Interviewer: The target is a bacterial VRR-NUC domain-containing protein, with this sequence: MRESGIQRNILKALNALPQTKAINLHGSAYMEAGTPDLLCVSKGRVYFLEVKRPGHKATSIQQHVQRAWRDAGARVAVVTSASEALQVVSQSYPDSNEG

The starting design is a 94-residue minibinder: DKDKEEEEDEEFLAAILEFIDDVEKFLQEAKKVIKEARKNGDPEEFRKVEKSIKKKAKKFLEQLEALALRYERDDSKNRRVIRALKLFLRAFFQ

The two are predicted to dock like this:
Amino acid sequence: MRESGIQRNILKALNALPQTKAINLHGSAYMEAGTPDLLCVSKGRVYFLEVKRPGHKATSIQQHVQRAWRDAGARVAVVTSASEALQVVSQSYPDSNEG
Amino acid sequence: DKDKEEEEDEEFLAAILEFIDDVEKFLQEAKKVIKEARKNGDPEEFRKVEKSIKKKAKKFLEQLEALALRYERDDSKNRRVIRALKLFLRAFFQ
């Protein structure tokens, strides 16, 4: 499955969750290079998700930008499937402070 | 008061989700308009569209600042949401 198909499946899964909204940022040429593929807000947390095919990893530009997003308080993760994305968003800890 | 803070946090989340929905609609429209402008090959048209996108992004940032003033408390989750979304909006200003 191509990354775009994986991305669509992830958006569908995340947007089915209560108190959650996920949007596609990919392909927005008017945005800064290294911008994450997806933005998700769920129950008072912000997630930036990079979508990759299984076995692939974030580019060095993406990894550099991810630091700034984490410093701003967002959860940043690389995901390869809807199941993996749901795990990241539904997981209450230990990767961040619980409010 | 704990009940008041819970109600404000619920209102904040609802406002943020609506805000993100508005941003999504704008991004979808912007993609269509930019794609058409590039297809037409007119640099003036493309530049006008790009300027309009930056102007709208500034309006979203102003809306987010208003939400921050209303709902942000010291050491709150609301502060973290606002900070992350501000960084996201700045991506429009390269």

How does it sit on the target?

Designer: The structures and binding effects here are all computed predictions, not experimental measurements. The binder mainly uses its first and third helices. On helix 1, Leu17 and Ile20 lie against target strand residues including Lys21 and Val41, while the binder's Asp21 and Glu24 form salt bridges with that lysine. On helix 3, Phe88 nestles among the target's Leu25, Met31, Leu39 and Phe48. All three binder helices meet Tyr30 in a target loop. This design is the running best until a variant outperforms it.

Interviewer: What happens when binder helix 1 takes p.Ile20Glu and p.Glu24Arg?

Designer: The modelled interaction gets far weaker, with no reliable placement for the binder. Ile20 originally covers the target's Lys21, Ile23 and Val41, and Glu24 pairs with the same lysine. Putting a charge on a greasy patch and reversing a salt bridge could both hurt, but their effects cannot be separated here.

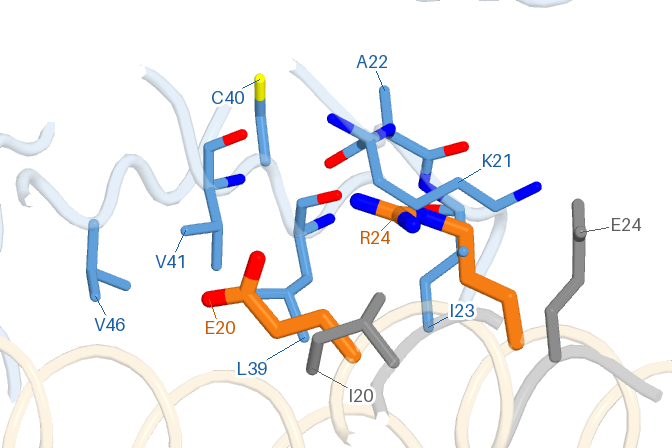
The p.Ile20Glu and p.Glu24Arg variant is laid onto the earlier pose, with old side chains gray, new ones orange, and target residues including Lys21, Ile23 and Val41 blue. These views use one predicted model apiece and draw its polar contacts as dashes; only those that persist from model to model count as bonds in the text.

Interviewer: And p.Leu17Trp, on the same helix?

Designer: It is a much poorer predicted binder. Tryptophan keeps leucine's contacts with target Gln19, Thr20 and Lys21 but misses Val41. The binder's Ile20 also loses that valine, and its Leu13 leaves target Gln19, suggesting that the bulky ring unsettles neighbouring packing.

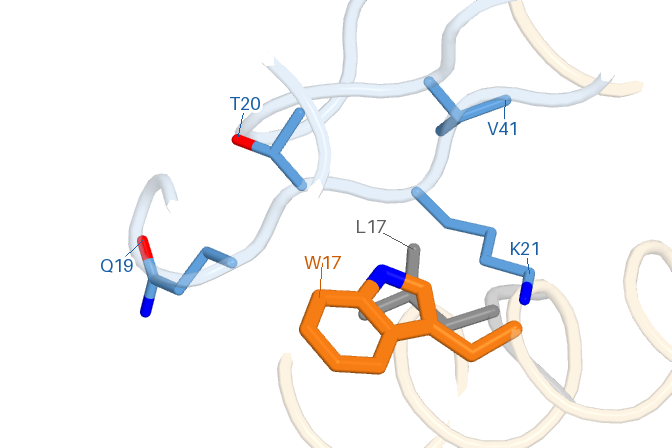
Mutation p.Leu17Trp is shown with target Gln19, Thr20, Lys21 and Val41.

Interviewer: What about p.Asp21Trp with p.Leu85Trp?

Designer: That variant underperforms badly in silico, and its bound position is uncertain. It removes the helix 1 aspartate that pairs with target Lys21 and enlarges the helix 3 leucine that rests on target Leu39. Lost charge pairing, crowding or both may be responsible.

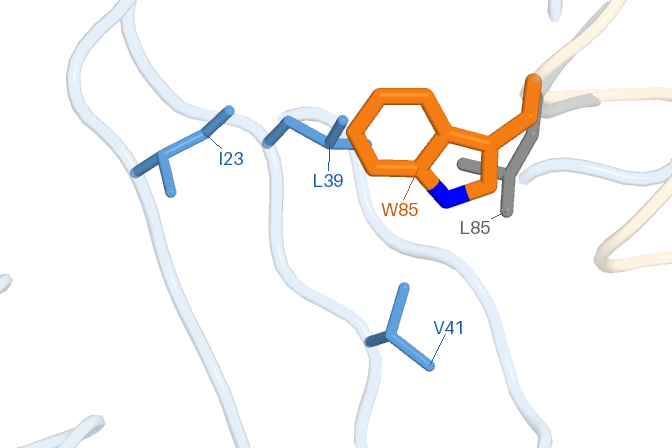
Mutation p.Leu85Trp appears beside target Ile23, Leu39 and Val41.

Interviewer: How does p.Leu87Lys fare on helix 3?

Designer: Predicted binding is about the same. Like leucine, lysine lies against Ala68, Trp69 and Ala72 on a target helix. Its hydrocarbon stem probably substitutes for leucine while its charged tip stays in water.

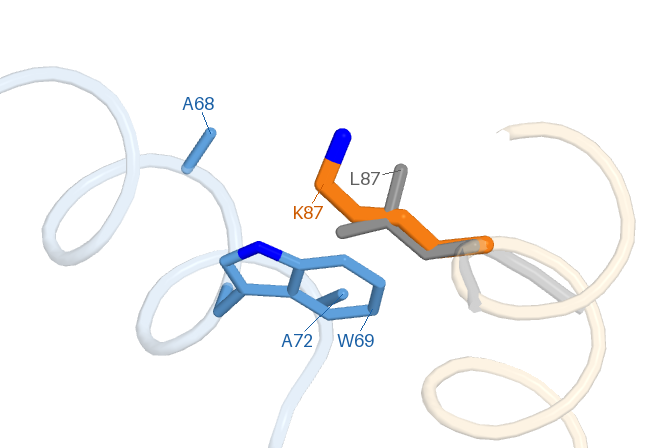
Target Ala68, Trp69 and Ala72 are drawn around p.Leu87Lys.

Interviewer: What do p.Leu13Arg and p.Ala30Gln do on helix 1?

Designer: They leave the modelled interaction roughly unchanged. Arg13 keeps target Lys43 and trades Gln19 for Gly44, while Gln30 touches target Tyr30 as alanine does. Some packing disappears elsewhere, including binder Leu17 against target Val41, so losing that contact alone is unlikely to explain the Trp17 result.

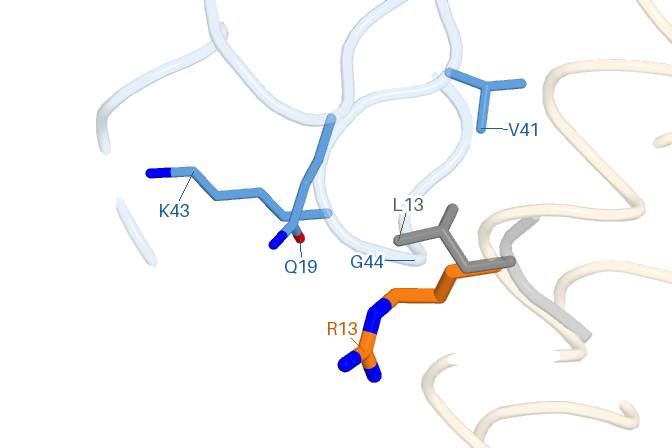
Mutation p.Leu13Arg is shown near target Gln19, Lys43 and Gly44.

Interviewer: And a small polar side chain, with p.Leu87Ser?

Designer: It comes out level in silico. Serine only grazes the target's Trp69 and Ala72 and gives up leucine's contact with Ala68. I infer that packing from position 87 contributes little.

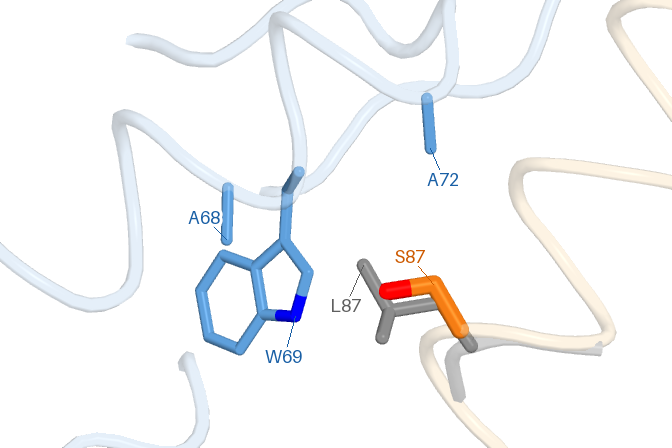
Mutation p.Leu87Ser faces target Ala68, Trp69 and Ala72.

Interviewer: What follows from p.Ile34Lys with p.Phe88Val?

Designer: The modelled interaction gets weaker. On helix 1, Lys34 retains target Tyr30 and adds Ala29. Val88 touches target Phe48 and Trp69 but loses Leu25, Met31 and Leu39, and the backbone hydrogen bond between binder Ala91 and target Glu32 goes too. An underfilled hydrophobic pocket is plausible, although either mutation could contribute.

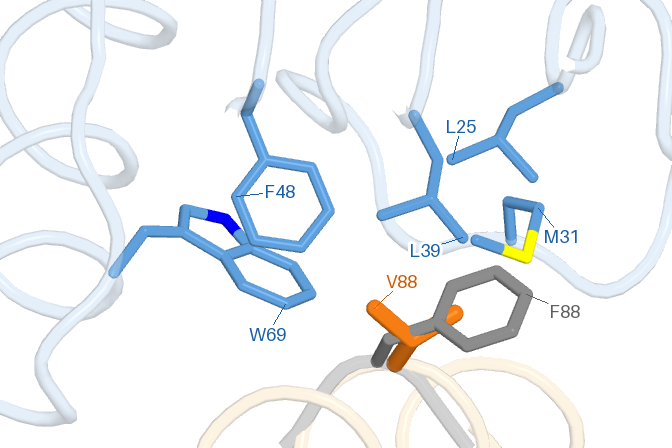
Mutation p.Phe88Val is drawn among target Leu25, Met31, Leu39, Phe48 and Trp69.

Interviewer: Suppose p.Phe88Val comes with p.Lys31Gln instead?

Designer: This is also a poorer predicted binder. On helix 1, Gln31 hydrogen bonds to the backbone of target Gly27, in a loop that lysine only skims. Val88 reaches target Leu25 and Phe48 but misses Met31 and Leu39. Valine is the common suspect in these variants, though neither isolates it.

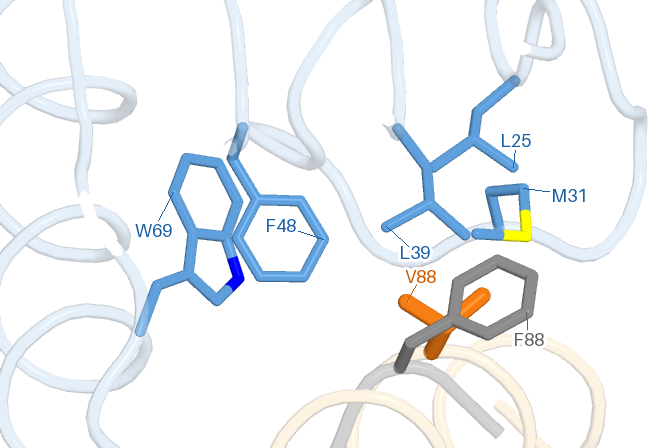
Target Leu25, Met31, Leu39 and Phe48 surround p.Phe88Val in this variant.

Interviewer: What about aromatic rings on helix 3, with p.Arg83Tyr and p.Leu87Trp?

Designer: Computed binding hardly moves. Tyr83 rests on target Ala72 as arginine does, and Trp87 keeps target Trp69 and Ala72 without Ala68. The larger rings find no new partners, which may be why they add nothing.

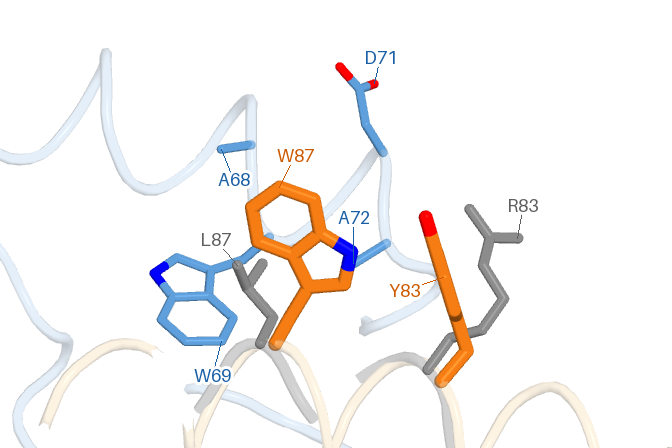
Mutations p.Arg83Tyr and p.Leu87Trp appear with target Ala68, Trp69, Asp71 and Ala72.

Interviewer: Back on helix 1, what does p.Leu27Glu do?

Designer: It underperforms in silico. Leu27 lies against target Tyr30 and makes a backbone hydrogen bond to it, whereas glutamate bonds to target Ser28 instead. That polar contact probably fails to repay the lost packing and the cost of partly burying a charge.

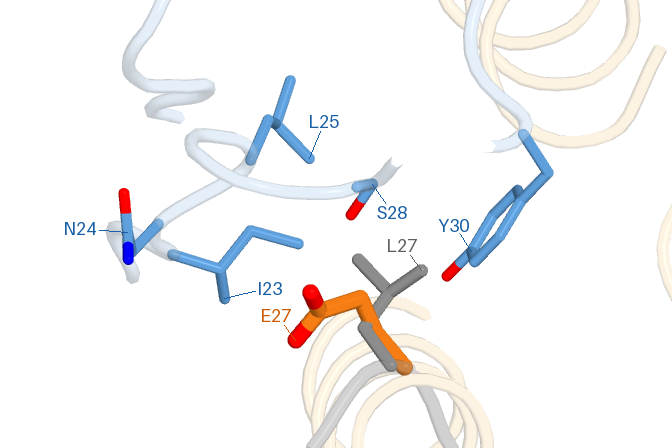
Mutation p.Leu27Glu is shown with target Leu25, Ser28 and Tyr30.

Interviewer: How about p.Ile20Met with p.Ala84Ile?

Designer: The modelled interaction gets stronger, and both mutations carry forward as the running best. Met20 keeps target Lys21, Ile23 and Val41 and extends to Leu39. On helix 3, Ile84 retains alanine's contact with target Val46 and adds Trp69, Gly73 and Ala74. Binder Arg83 gains a hydrogen bond to the backbone of target Ala72, although binder Ala91 loses its bond to target Glu32. Both new side chains seem to fill spare hydrophobic space, so neither gets sole credit.

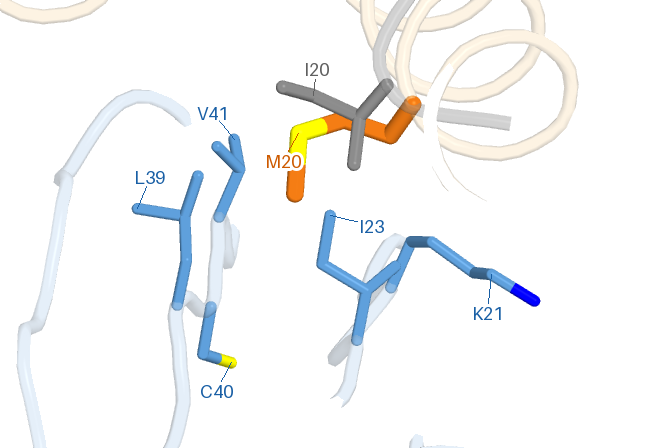
Mutation p.Ile20Met lies beside target Lys21, Ile23, Leu39, Cys40 and Val41.

Interviewer: On that background, what does p.Arg80Glu change?

Designer: Very little in predicted binding. Either side chain at this helix 3 position merely brushes target Gly73, so the reversed charge apparently has little to act on.

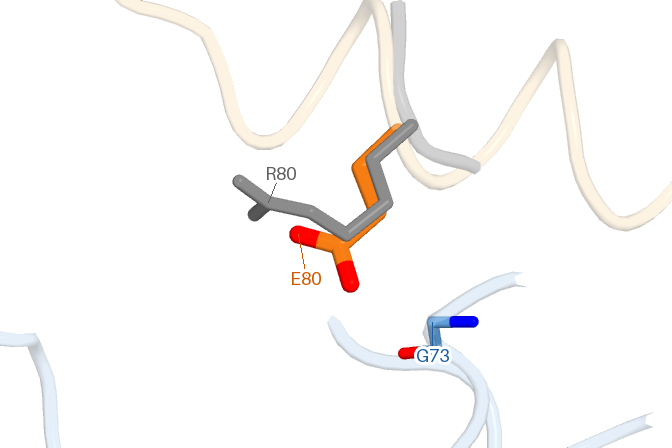
Mutation p.Arg80Glu is drawn with target Gly73.

Interviewer: And p.Glu50Arg together with p.Lys77Ser?

Designer: The variant roughly ties with the running best in silico. On helix 2, Arg50 loses glutamate's contact with target Tyr30. On helix 3, Ser77 touches target Gly44 and removes a positive charge near target Arg45. Easing repulsion can help in principle, but these effects may be small or may cancel.

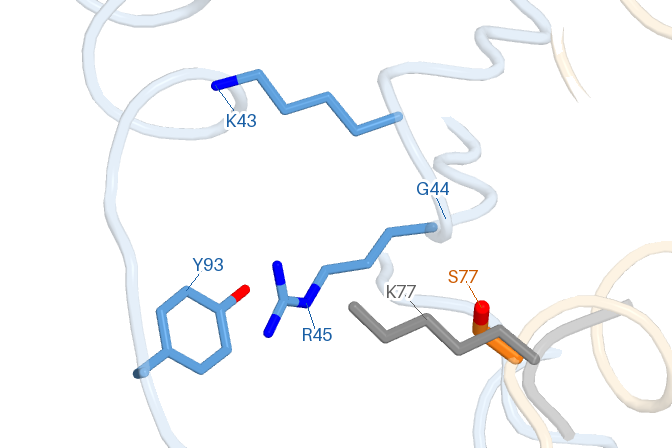
Target Lys43, Gly44 and Arg45 appear beside p.Lys77Ser.

Interviewer: What comes of p.Lys77Ile with p.Phe88Tyr?

Designer: A poorer predicted binder. Ile77 exchanges the repulsion for contact with target Gly44, much as serine does. Tyr88 keeps target Leu25 and Met31 but loses Leu39 and Phe48. I suspect its hydroxyl is unwelcome in that nonpolar pocket, though the paired mutation leaves room for doubt.

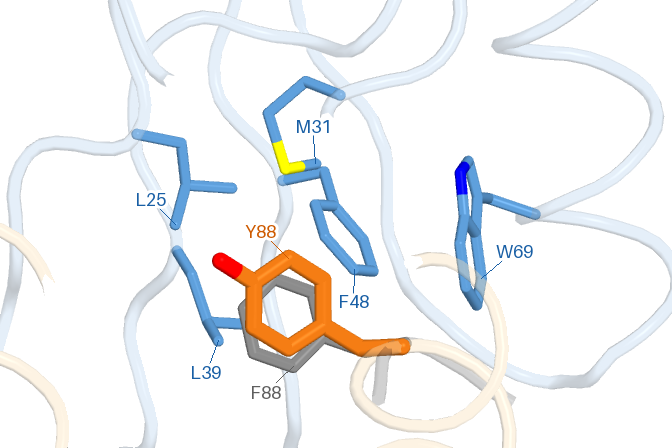
Mutation p.Phe88Tyr is shown among target Leu25, Met31, Leu39 and Phe48.

Interviewer: And p.Leu27Phe with p.Phe88Lys?

Designer: The modelled interaction becomes much weaker. Leu27 has only glancing contacts in the running best, while Phe27 presses against target Leu25 and Met31. Lys88 keeps target Leu25, Met31 and Phe48 and swaps Leu39 for Trp69. Contacts alone do not explain the drop. Burying lysine's charge is a likely cost, and the new ring may crowd the same pocket.

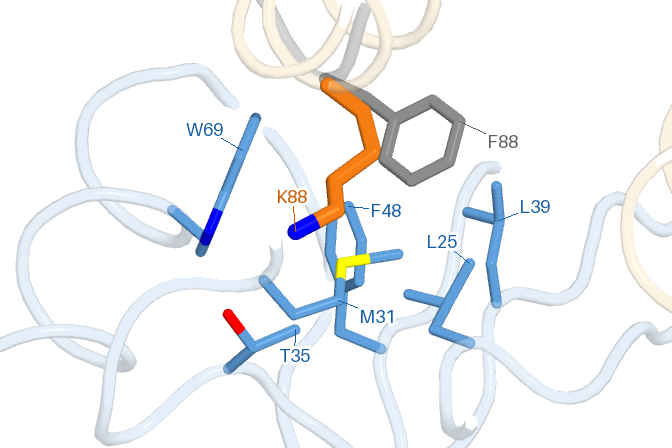
Mutation p.Phe88Lys is drawn with target Leu25, Met31, Leu39, Phe48 and Trp69.

Interviewer: How do p.Phe46Tyr and p.Gln94Glu compare with the running best?

Designer: Expected binding stays about level. Phe46, on helix 2, scarcely reaches target Tyr30, and its replacement makes no lasting contact. Position 94, at the binder's tail, has no steady partner before or after. Both seem peripheral.

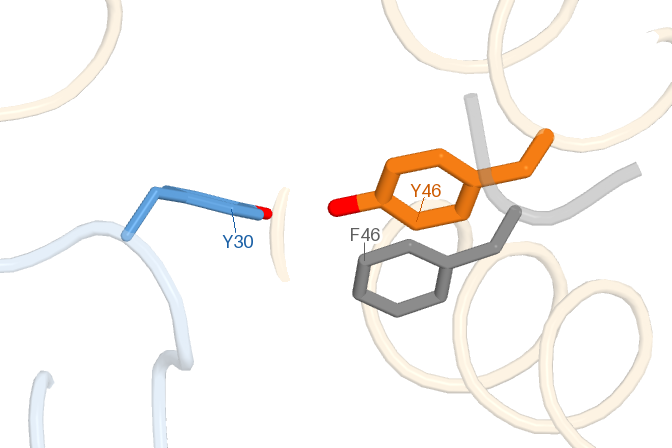
Mutation p.Phe46Tyr is shown with target Tyr30.

Interviewer: What about p.Glu50Val and p.Lys77Trp?

Designer: There is no clear change in silico. Val50 preserves the contact with target Tyr30, and Trp77 leans on target Gly44 without lysine's charge near Arg45. Removing that repulsion again brings no evident benefit.

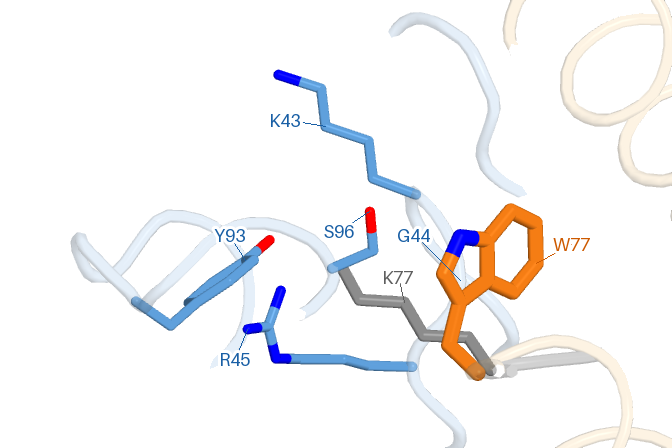
Mutation p.Lys77Trp appears near target Lys43, Gly44, Arg45 and Tyr93.

Interviewer: What does p.Ala91Met do, toward the end of helix 3?

Designer: It makes a better predicted binder and is kept in the running best. Alanine only brushes target Tyr30 and Glu32, whereas methionine settles against target Met31, Glu32 and Trp69. Binder Lys31 loses its contacts with target His26 and Gly27, and binder Phe88 loses target Phe48. The long, flexible side chain apparently covers enough nonpolar surface to outweigh those losses.

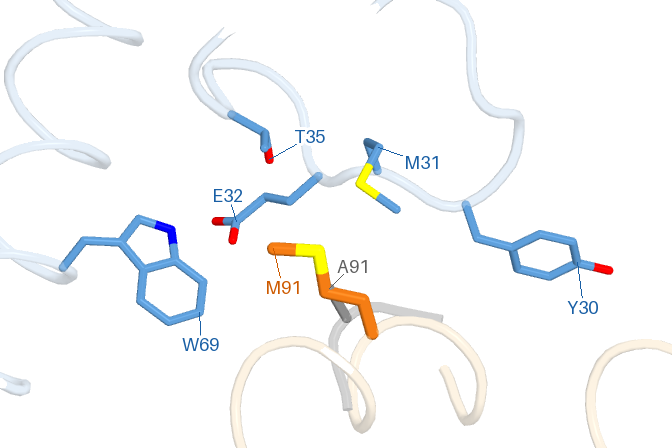
Mutation p.Ala91Met is shown with target Tyr30, Met31, Glu32 and Trp69.

Interviewer: And adding p.Leu13Arg with p.Glu50Arg?

Designer: The modelled interaction is essentially unchanged, so neither is kept. Arg13 holds on to target Lys43 but leaves Gln19, and position 50 only skims target Tyr30 with either charge. This fits the earlier tolerance at both sites.

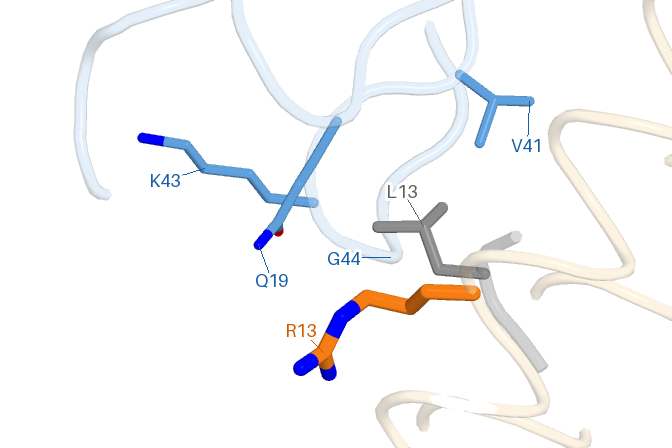
Target Gln19, Val41, Lys43 and Gly44 are drawn around p.Leu13Arg.

Interviewer: Which design is best overall?

Designer: The one carrying p.Ile20Met, p.Ala84Ile and p.Ala91Met. It outperforms the start in silico, and its interface is confidently predicted. Its sequence is: DKDKEEEEDEEFLAAILEFMDDVEKFLQEAKKVIKEARKNGDPEEFRKVEKSIKKKAKKFLEQLEALALRYERDDSKNRRVIRILKLFLRMFFQ

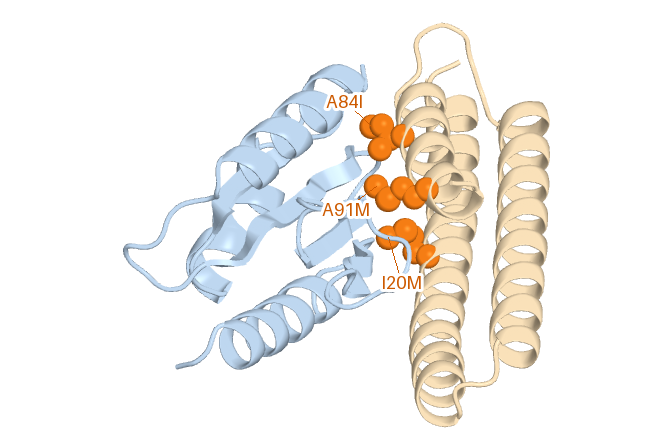
The whole final complex shows the target in pale blue and the binder in pale orange, with side chains that differ from the start as orange spheres.

Interviewer: So what does this target want from a binder?

Designer: The predictions favor well-fitted hydrophobic side chains along helices 1 and 3. Methionine at binder position 20 reaches across target Ile23, Leu39 and Val41, and isoleucine at 84 spans target Val46 and Trp69, though their benefit is seen only as a pair. Methionine at 91, against target Met31 and Trp69, helps as a single addition.

They also favor keeping phenylalanine at binder position 88, since every variant with valine, tyrosine or lysine there underperforms in silico, always alongside another mutation. Leucine suits position 17, and the binder's Asp21 and Glu24 look worth keeping opposite target Lys21, although that evidence also comes from paired mutations.

The predictions argue against tryptophan at 17 and glutamate at 27 and, less certainly, against charge at 20 or great bulk at 85. Binder positions 13, 50, 80 and 87 accept quite different side chains with little computed effect. What the models reward is nonpolar reach into unfilled space, with the aromatic anchor and salt bridges left in place.